Side-chain swaps in a minibinder against a Methanocella nucleotidyltransferase

The target was a nucleotidyltransferase from Methanocella, possibly a single domain of it, and the binder was a 64-residue miniprotein.

Target sequence: MLESFNKYVDLKVLGFFLSSPRVSINVNELARKLKVSPTSVNNAVKLYHKKGYLLKEEKGLAHYYQLDVTNPVIISLKKAYGLDLILSSSPREAFMKADENIISLALYGSYASGEYDEDSDVDFLVVTPSKMETLMDAVRELENRLGKEVNVAVFKPGEWRAMAKKDDAFYKNVIKRHVLLYGAGLK

Starting binder: MRRFSMPFSERTFRRLRPVRRRLKKRGGFVFLAIRNGRIYLLYEGEEEAEKEFEKLAKEVKREA

Modelled complex:
Amino acid sequence: MLESFNKYVDLKVLGFFLSSPRVSINVNELARKLKVSPTSVNNAVKLYHKKGYLLKEEKGLAHYYQLDVTNPVIISLKKAYGLDLILSSSPREAFMKADENIISLALYGSYASGEYDEDSDVDFLVVTPSKMETLMDAVRELENRLGKEVNVAVFKPGEWRAMAKKDDAFYKNVIKRHVLLYGAGLK
Amino acid sequence: MRRFSMPFSERTFRRLRPVRRRLKKRGGFVFLAIRNGRIYLLYEGEEEAEKEFEKLAKEVKREA
Repeated sequence: MLESFNKYVDLKVLGFFLSSPRVSINVNELARKLKVSPTSVNNAVKLYHKKGYLLKEEKGLAHYYQLDVTNPVIISLKKAYGLDLILSSSPREAFMKADENIISLALYGSYASGEYDEDSDVDFLVVTPSKMETLMDAVRELENRLGKEVNVAVFKPGEWRAMAKKDDAFYKNVIKRHVLLYGAGLK
Repeated sequence: MRRFSMPFSERTFRRLRPVRRRLKKRGGFVFLAIRNGRIYLLYEGEEEAEKEFEKLAKEVKREA
């Protein structure tokens, strides 16, 4: 579904802003980045600005557009778009290939909450009896696929349960906002 | 490969970001893991980059 964004200029434009929420950009520069006509980009950003999806700023003769991260529709779309971006790199396949003994795999952090920006790391939590070093190949592969830094939080099952028992702040934040990708639930 | 660890905090995690980027420009691989309140860094790269890794990681730990 979200892969189809690349087939339509309007959706290609929206996808750019959903993946780069802090970028402010003019029509000509965006058209060059997306390799589409400036006229098509102009039509799309004008539509999205009318809908309240983009903020517009005039700097001299140029019009700059940026994603409105406070718009409720954008909040939902951004979360879904970001999740699909990460899952399209096949993280479950990469991690299971590296460590067949994984008990739980989850996405946490800004991509799980939808608060990511263009500079955000991708954060995975892994519950496994294996050593953390077994996950290095998965991380290397995912960083190459995504063009983003990938971090892992690694726990043996007993260690993860101990985090819950001491009411650790890290544990609470992960439980509050995560996406389970494989295996047993984190609670 | 060189290995380093330090206590986890939001401050130390943020301070490691430019270190990680600098070491990647040297052509190596940085593996960052969090486990039981600690940050672990494993770095694979050329010998000079591994020495730079140790220096920069020690600076971040000292300031933690």

The site on the target combined an exposed strand (V150 to F155), a neighboring helix bearing M132, L135, M136 and V139, and charged residues around the rim, including E133, R140, E143, E149 and E159. The binder's second strand paired with the target strand, its sheet lay against the helix, and its first helix faced an acidic patch. All structures here, and all verdicts on whether a swap helped, hurt or left binding alone, came from computation rather than measurement.

1. K24R left the modelled interaction essentially unchanged. On the binder's first helix, lysine had formed a salt bridge with target E143. Arginine kept it and also rested against E149, so either positive side chain appeared to serve. The starting design remained the parent sequence.

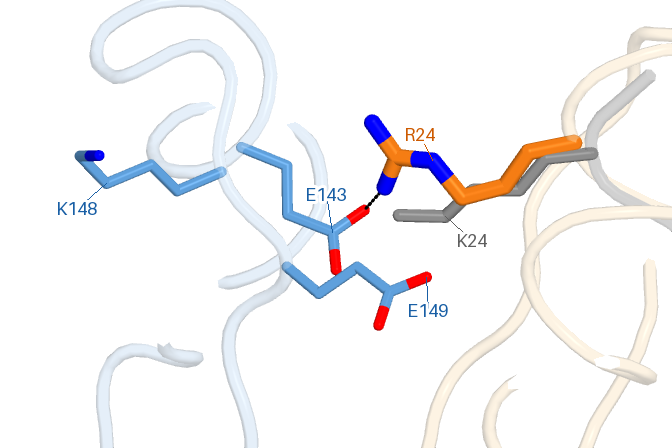
K24R near target E143, K148 and E149, with the old side chain gray, the new one orange and target residues blue. Dashes in these pictures mark polar contacts in a single prediction; the discussion ignores those that don't recur across predictions.

2. R20K, one turn earlier, underperformed in silico and was dropped. Lysine retained arginine's salt bridges with target E143 and E149 and its hydrogen bond to N151, and even added one to the V150 backbone. Elsewhere, binder F8 and R17 gained contacts while N36 lost its hydrogen bond to target E159. Arginine's broad guanidinium group may have suited this cluster of partners better, but the contacts gave no clear explanation.

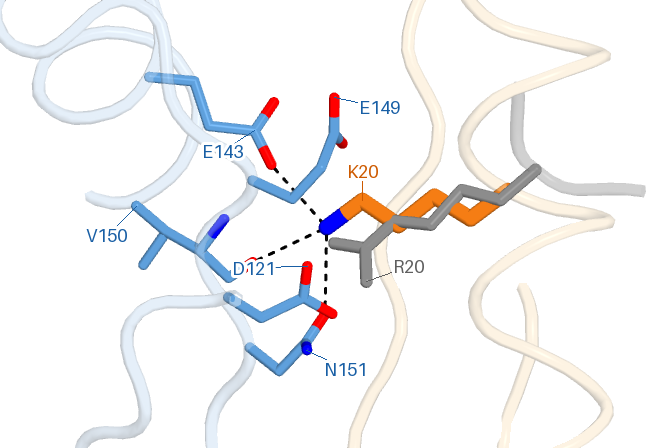
R20K among target D121, E143, E149, V150 and N151.

3. With Y40H, the modelled interaction got stronger, and this mutant became the parent sequence. Both rings, on the binder's third strand, lay against target M132. The smaller histidine may have fitted more comfortably, though no change in contacts accounted for the gain.

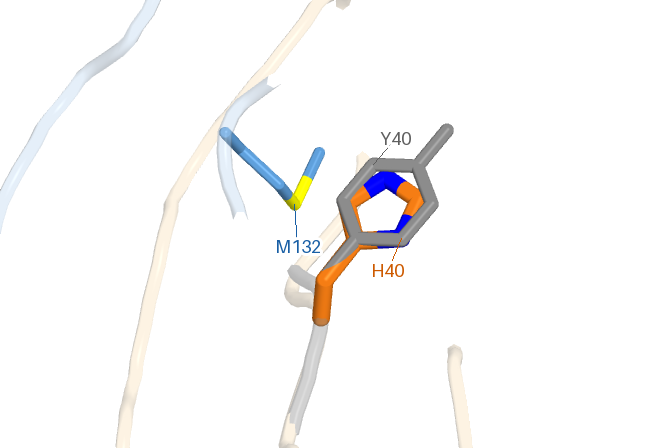
Y40H beside target M132.

4. L23M, I34L and L42I together were superior by the score, and all three were carried forward. Binder position 23 had no lasting target contact before or after. Position 34 kept its backbone hydrogen bonds to target V152 and V154 and its contact with A153, while position 42 stayed against E133 and M136. Binder R3 gained packing against E133, and M1 left M136. Subtle hydrophobic reshaping was a plausible cause, but no single swap could be credited.

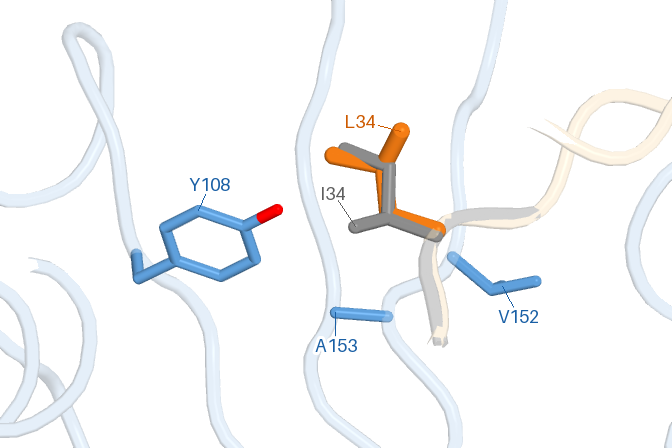
I34L near target Y108, V152 and A153.

5. K51R, K55R and A64N made no real difference in silico. The first two sat on the binder's second helix and the third at its C-terminus, and none engaged the target in either form. Binder K24 picked up a salt bridge with target E149, without evident benefit. The parent sequence stayed.

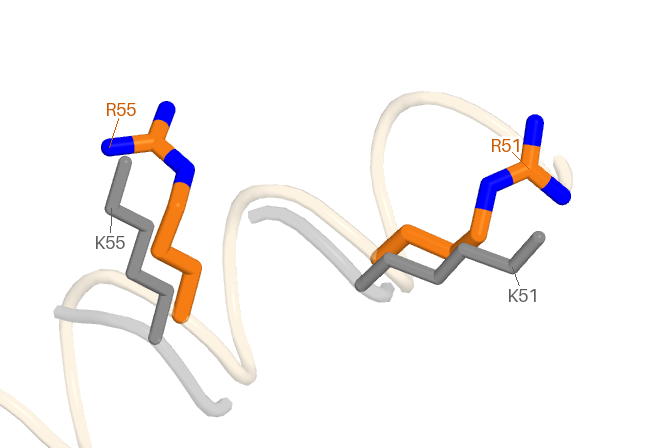
K51R and K55R, with no target residue close enough to be drawn.

6. R21F, F29Y and L34R made the modelled interaction much weaker, and the mutant was rejected. No reliable bound structure emerged. In the parent sequence, R21 had only grazed target D119 and E149, F29 had covered M136, V139 and R140, and L34 had rested on A153. Adding a hydroxyl and a charge at those last two positions could have disturbed hydrophobic packing, though the swaps were not separated.

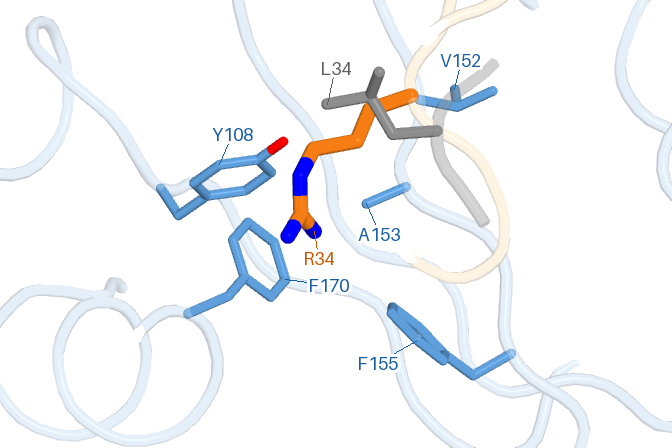
L34R laid onto the parent's pose, near target Y108, V152, A153, F155 and F170.

7. The mutant with F29L, L32Y and L34E was far inferior by the score and was discarded. On the binder's second strand, L29 still touched target M136 and R140 but no longer reached V139. Y32 stayed against N151 but lost the backbone hydrogen bond to V152. E34 kept its strand pairing while placing a carboxylate against nonpolar A153. Binder F13, R20 and E44 also lost packing, despite a new salt bridge from R21 to target E149. Any of the three swaps might have loosened the fit.

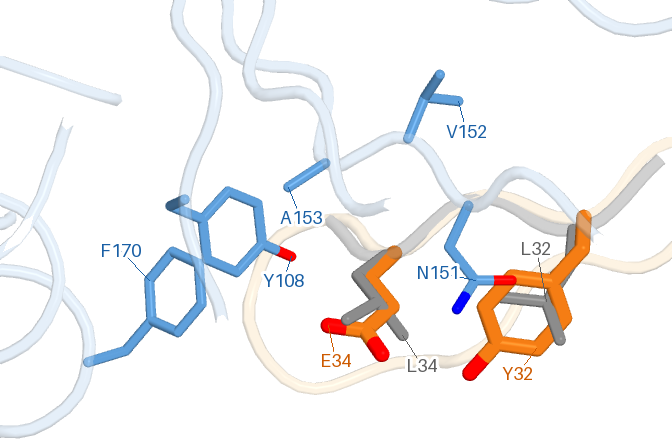
L34E and L32Y near target Y108, N151, V152, A153 and F170.

8. F31I underperformed badly in silico and was not kept. Phenylalanine had reached from the binder's second strand into a hydrophobic pocket formed by target M132, L135, M136, V139 and V152. With isoleucine, the complex could not be modelled with confidence. Because this swap came alone, it showed that hydrophobicity was not enough here, and the short, branched side chain probably failed to fill the space as the ring had.

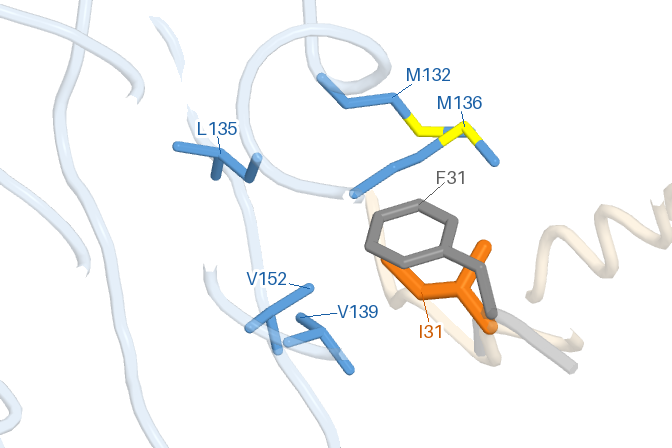
F31I facing target M132, L135, M136, V139 and V152.

9. With R21S, F31W and I42K, the modelled interaction got far weaker, so the parent sequence stood. There was no dependable placement of the binder to inspect. Tryptophan may have been too bulky for the F31 pocket, and lysine put a charge where I42 had lain against target M136 and E133. Serine removed only a marginal contact, but blame could not be assigned to one swap.

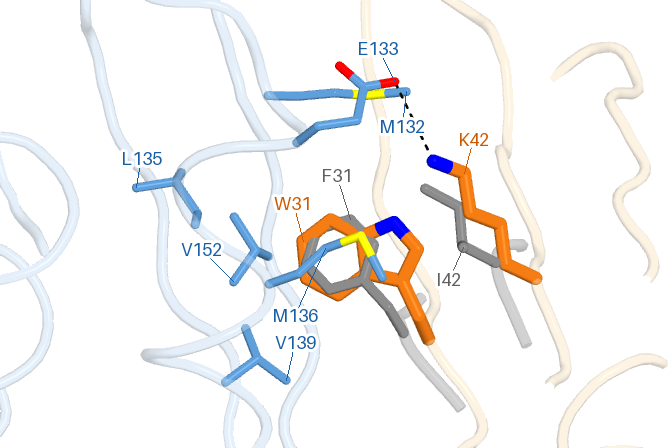
F31W and I42K near target M132, E133, L135, M136, V139 and V152.

10. R21N, K24N and L32Q together were markedly inferior by the score and were set aside. The model found no convincing binding arrangement. The mutant gave up two positive charges facing the target's acidic patch, including K24's bridge to E143. It also made position 32 polar, where leucine had packed against target N151 and paired with the V152 backbone. Either change could have contributed.

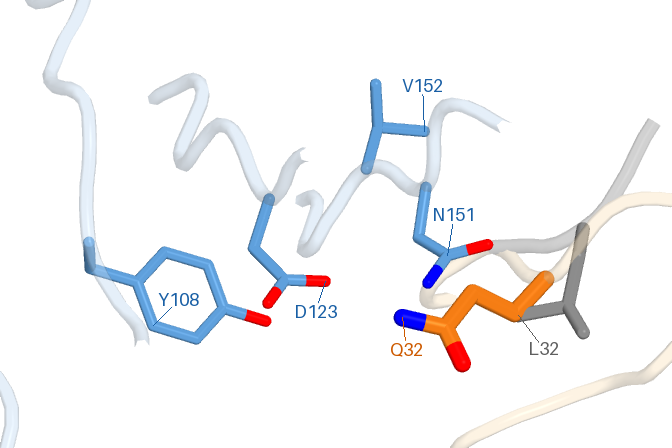
L32Q laid onto the parent's pose, near target Y108, D123, N151 and V152.

11. R20Y, L34I and I42Y underperformed by a wide margin in silico and went no further. In the parent sequence, R20 had bridged target D121, E143 and E149 and hydrogen-bonded to N151. Tyrosine managed only a hydrogen bond to E143 and packing on E149. I34 restored the starting residue with unchanged contacts. Y42 added a hydrogen bond to target E133 and reached M132, while binder F31 lost M132, which suggested crowding. Losing R20's charged network was a likely contributor, although it was not isolated.

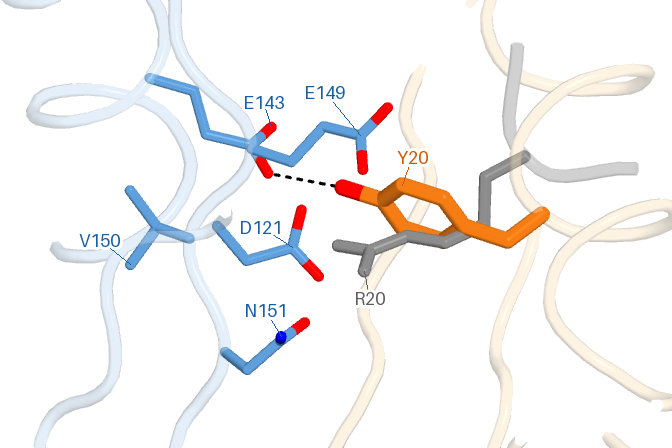
R20Y among target D121, E143, E149, V150 and N151.

12. R3K, F31Y and E44Q left the modelled interaction greatly weakened, and none was retained. No trustworthy complex was obtained. Tyrosine would have brought a hydroxyl into the nonpolar F31 pocket, and glutamine could not reproduce E44's salt bridge with target R140. Lysine at least preserved the charge that R3 had offered to target E133. The result fitted a pocket selective for phenylalanine, without proving it.

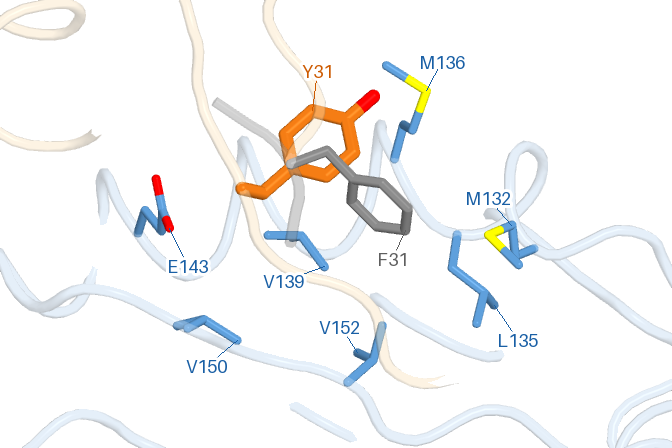
F31Y laid onto the parent's pose, near target M132, L135, M136, V139 and V152.

13. R35A performed on a par with the parent sequence in silico and did not replace it. At the end of the binder's second strand, arginine had touched target M132 and bridged E159, but had also sat near the positive K156. Alanine merely brushed V154, and binder K24 lost its bridge to target E143. Relief from repulsion may have offset the lost attractions, or these contacts may have been worth little.

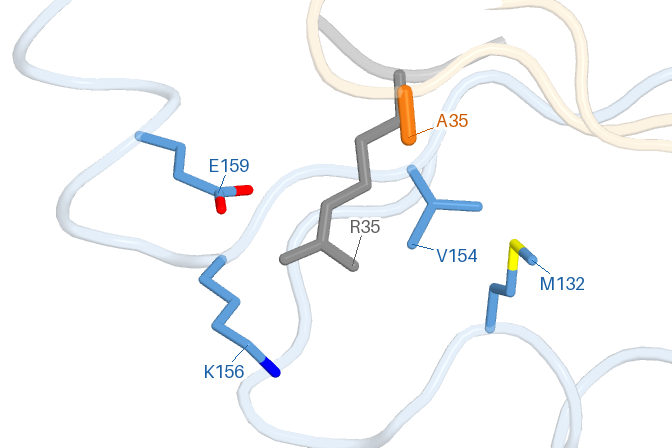
R35A near target M132, V154, K156 and E159.

14. E46S was neither superior nor inferior by the score, so the parent sequence was unchanged. This binder loop position made no persistent target contact as glutamate or serine, which probably explained why its charge was dispensable.

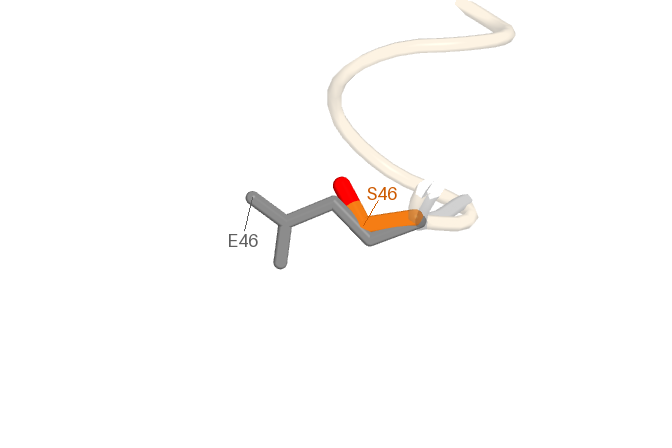
E46S, with no target residue close enough to be drawn.

15. After L34F, the modelled interaction held steady, and leucine was kept. Phenylalanine preserved the backbone hydrogen bonds to target V152 and V154 and the packing on A153, and extended to N151. The position evidently had room for a larger hydrophobic group but gained nothing clear from it.

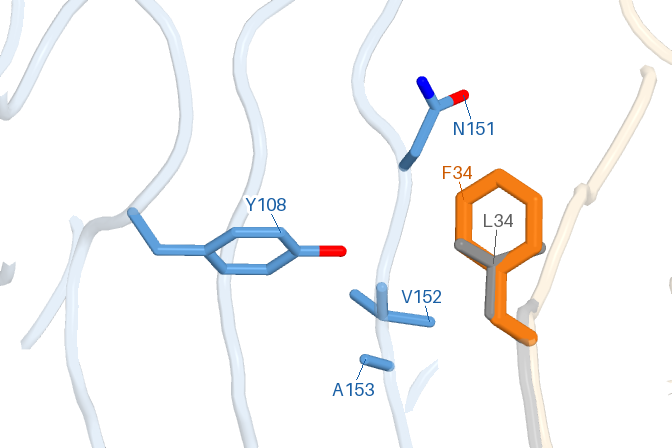
L34F near target Y108, N151, V152 and A153.

The best design overall was the fourth mutant, carrying L23M, I34L, Y40H and L42I. It outperformed the starting binder in silico, and its interface was predicted with confidence.

Final binder: MRRFSMPFSERTFRRLRPVRRRMKKRGGFVFLALRNGRIHLIYEGEEEAEKEFEKLAKEVKREA

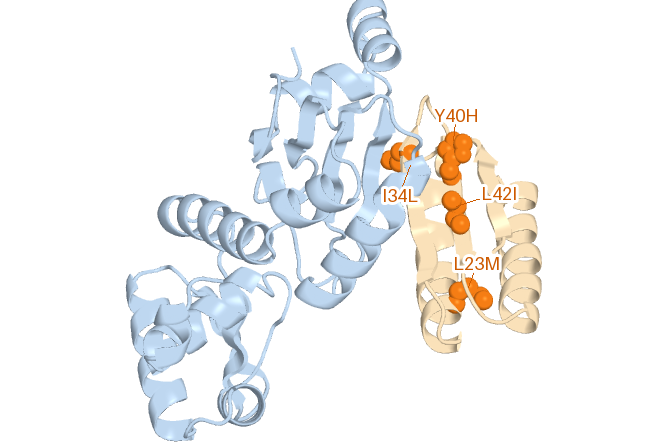
The final complex, with the target pale blue, the binder pale orange and side chains that differ from the start as orange spheres.

Against this target, the predictions favored a binder strand paired with target V152 and V154 and anchored by binder F31 in the adjacent hydrophobic pocket. They preferred arginine at binder position 20, facing the acidic patch, and histidine over tyrosine at 40, against target M132. Position 34 accepted leucine, isoleucine or phenylalanine, and 24 accepted lysine or arginine. Keeping F29, L32, I42 and the bridge from E44 to target R140 looked prudent, though that evidence came only from combined swaps. Binder positions 35, 46, 51, 55 and 64 tolerated the changes tried. The predictions argued most directly against isoleucine at 31 and lysine at 20, and more tentatively against other rings at 31, charges at 34 or 42, and removing positive charge opposite the acidic patch.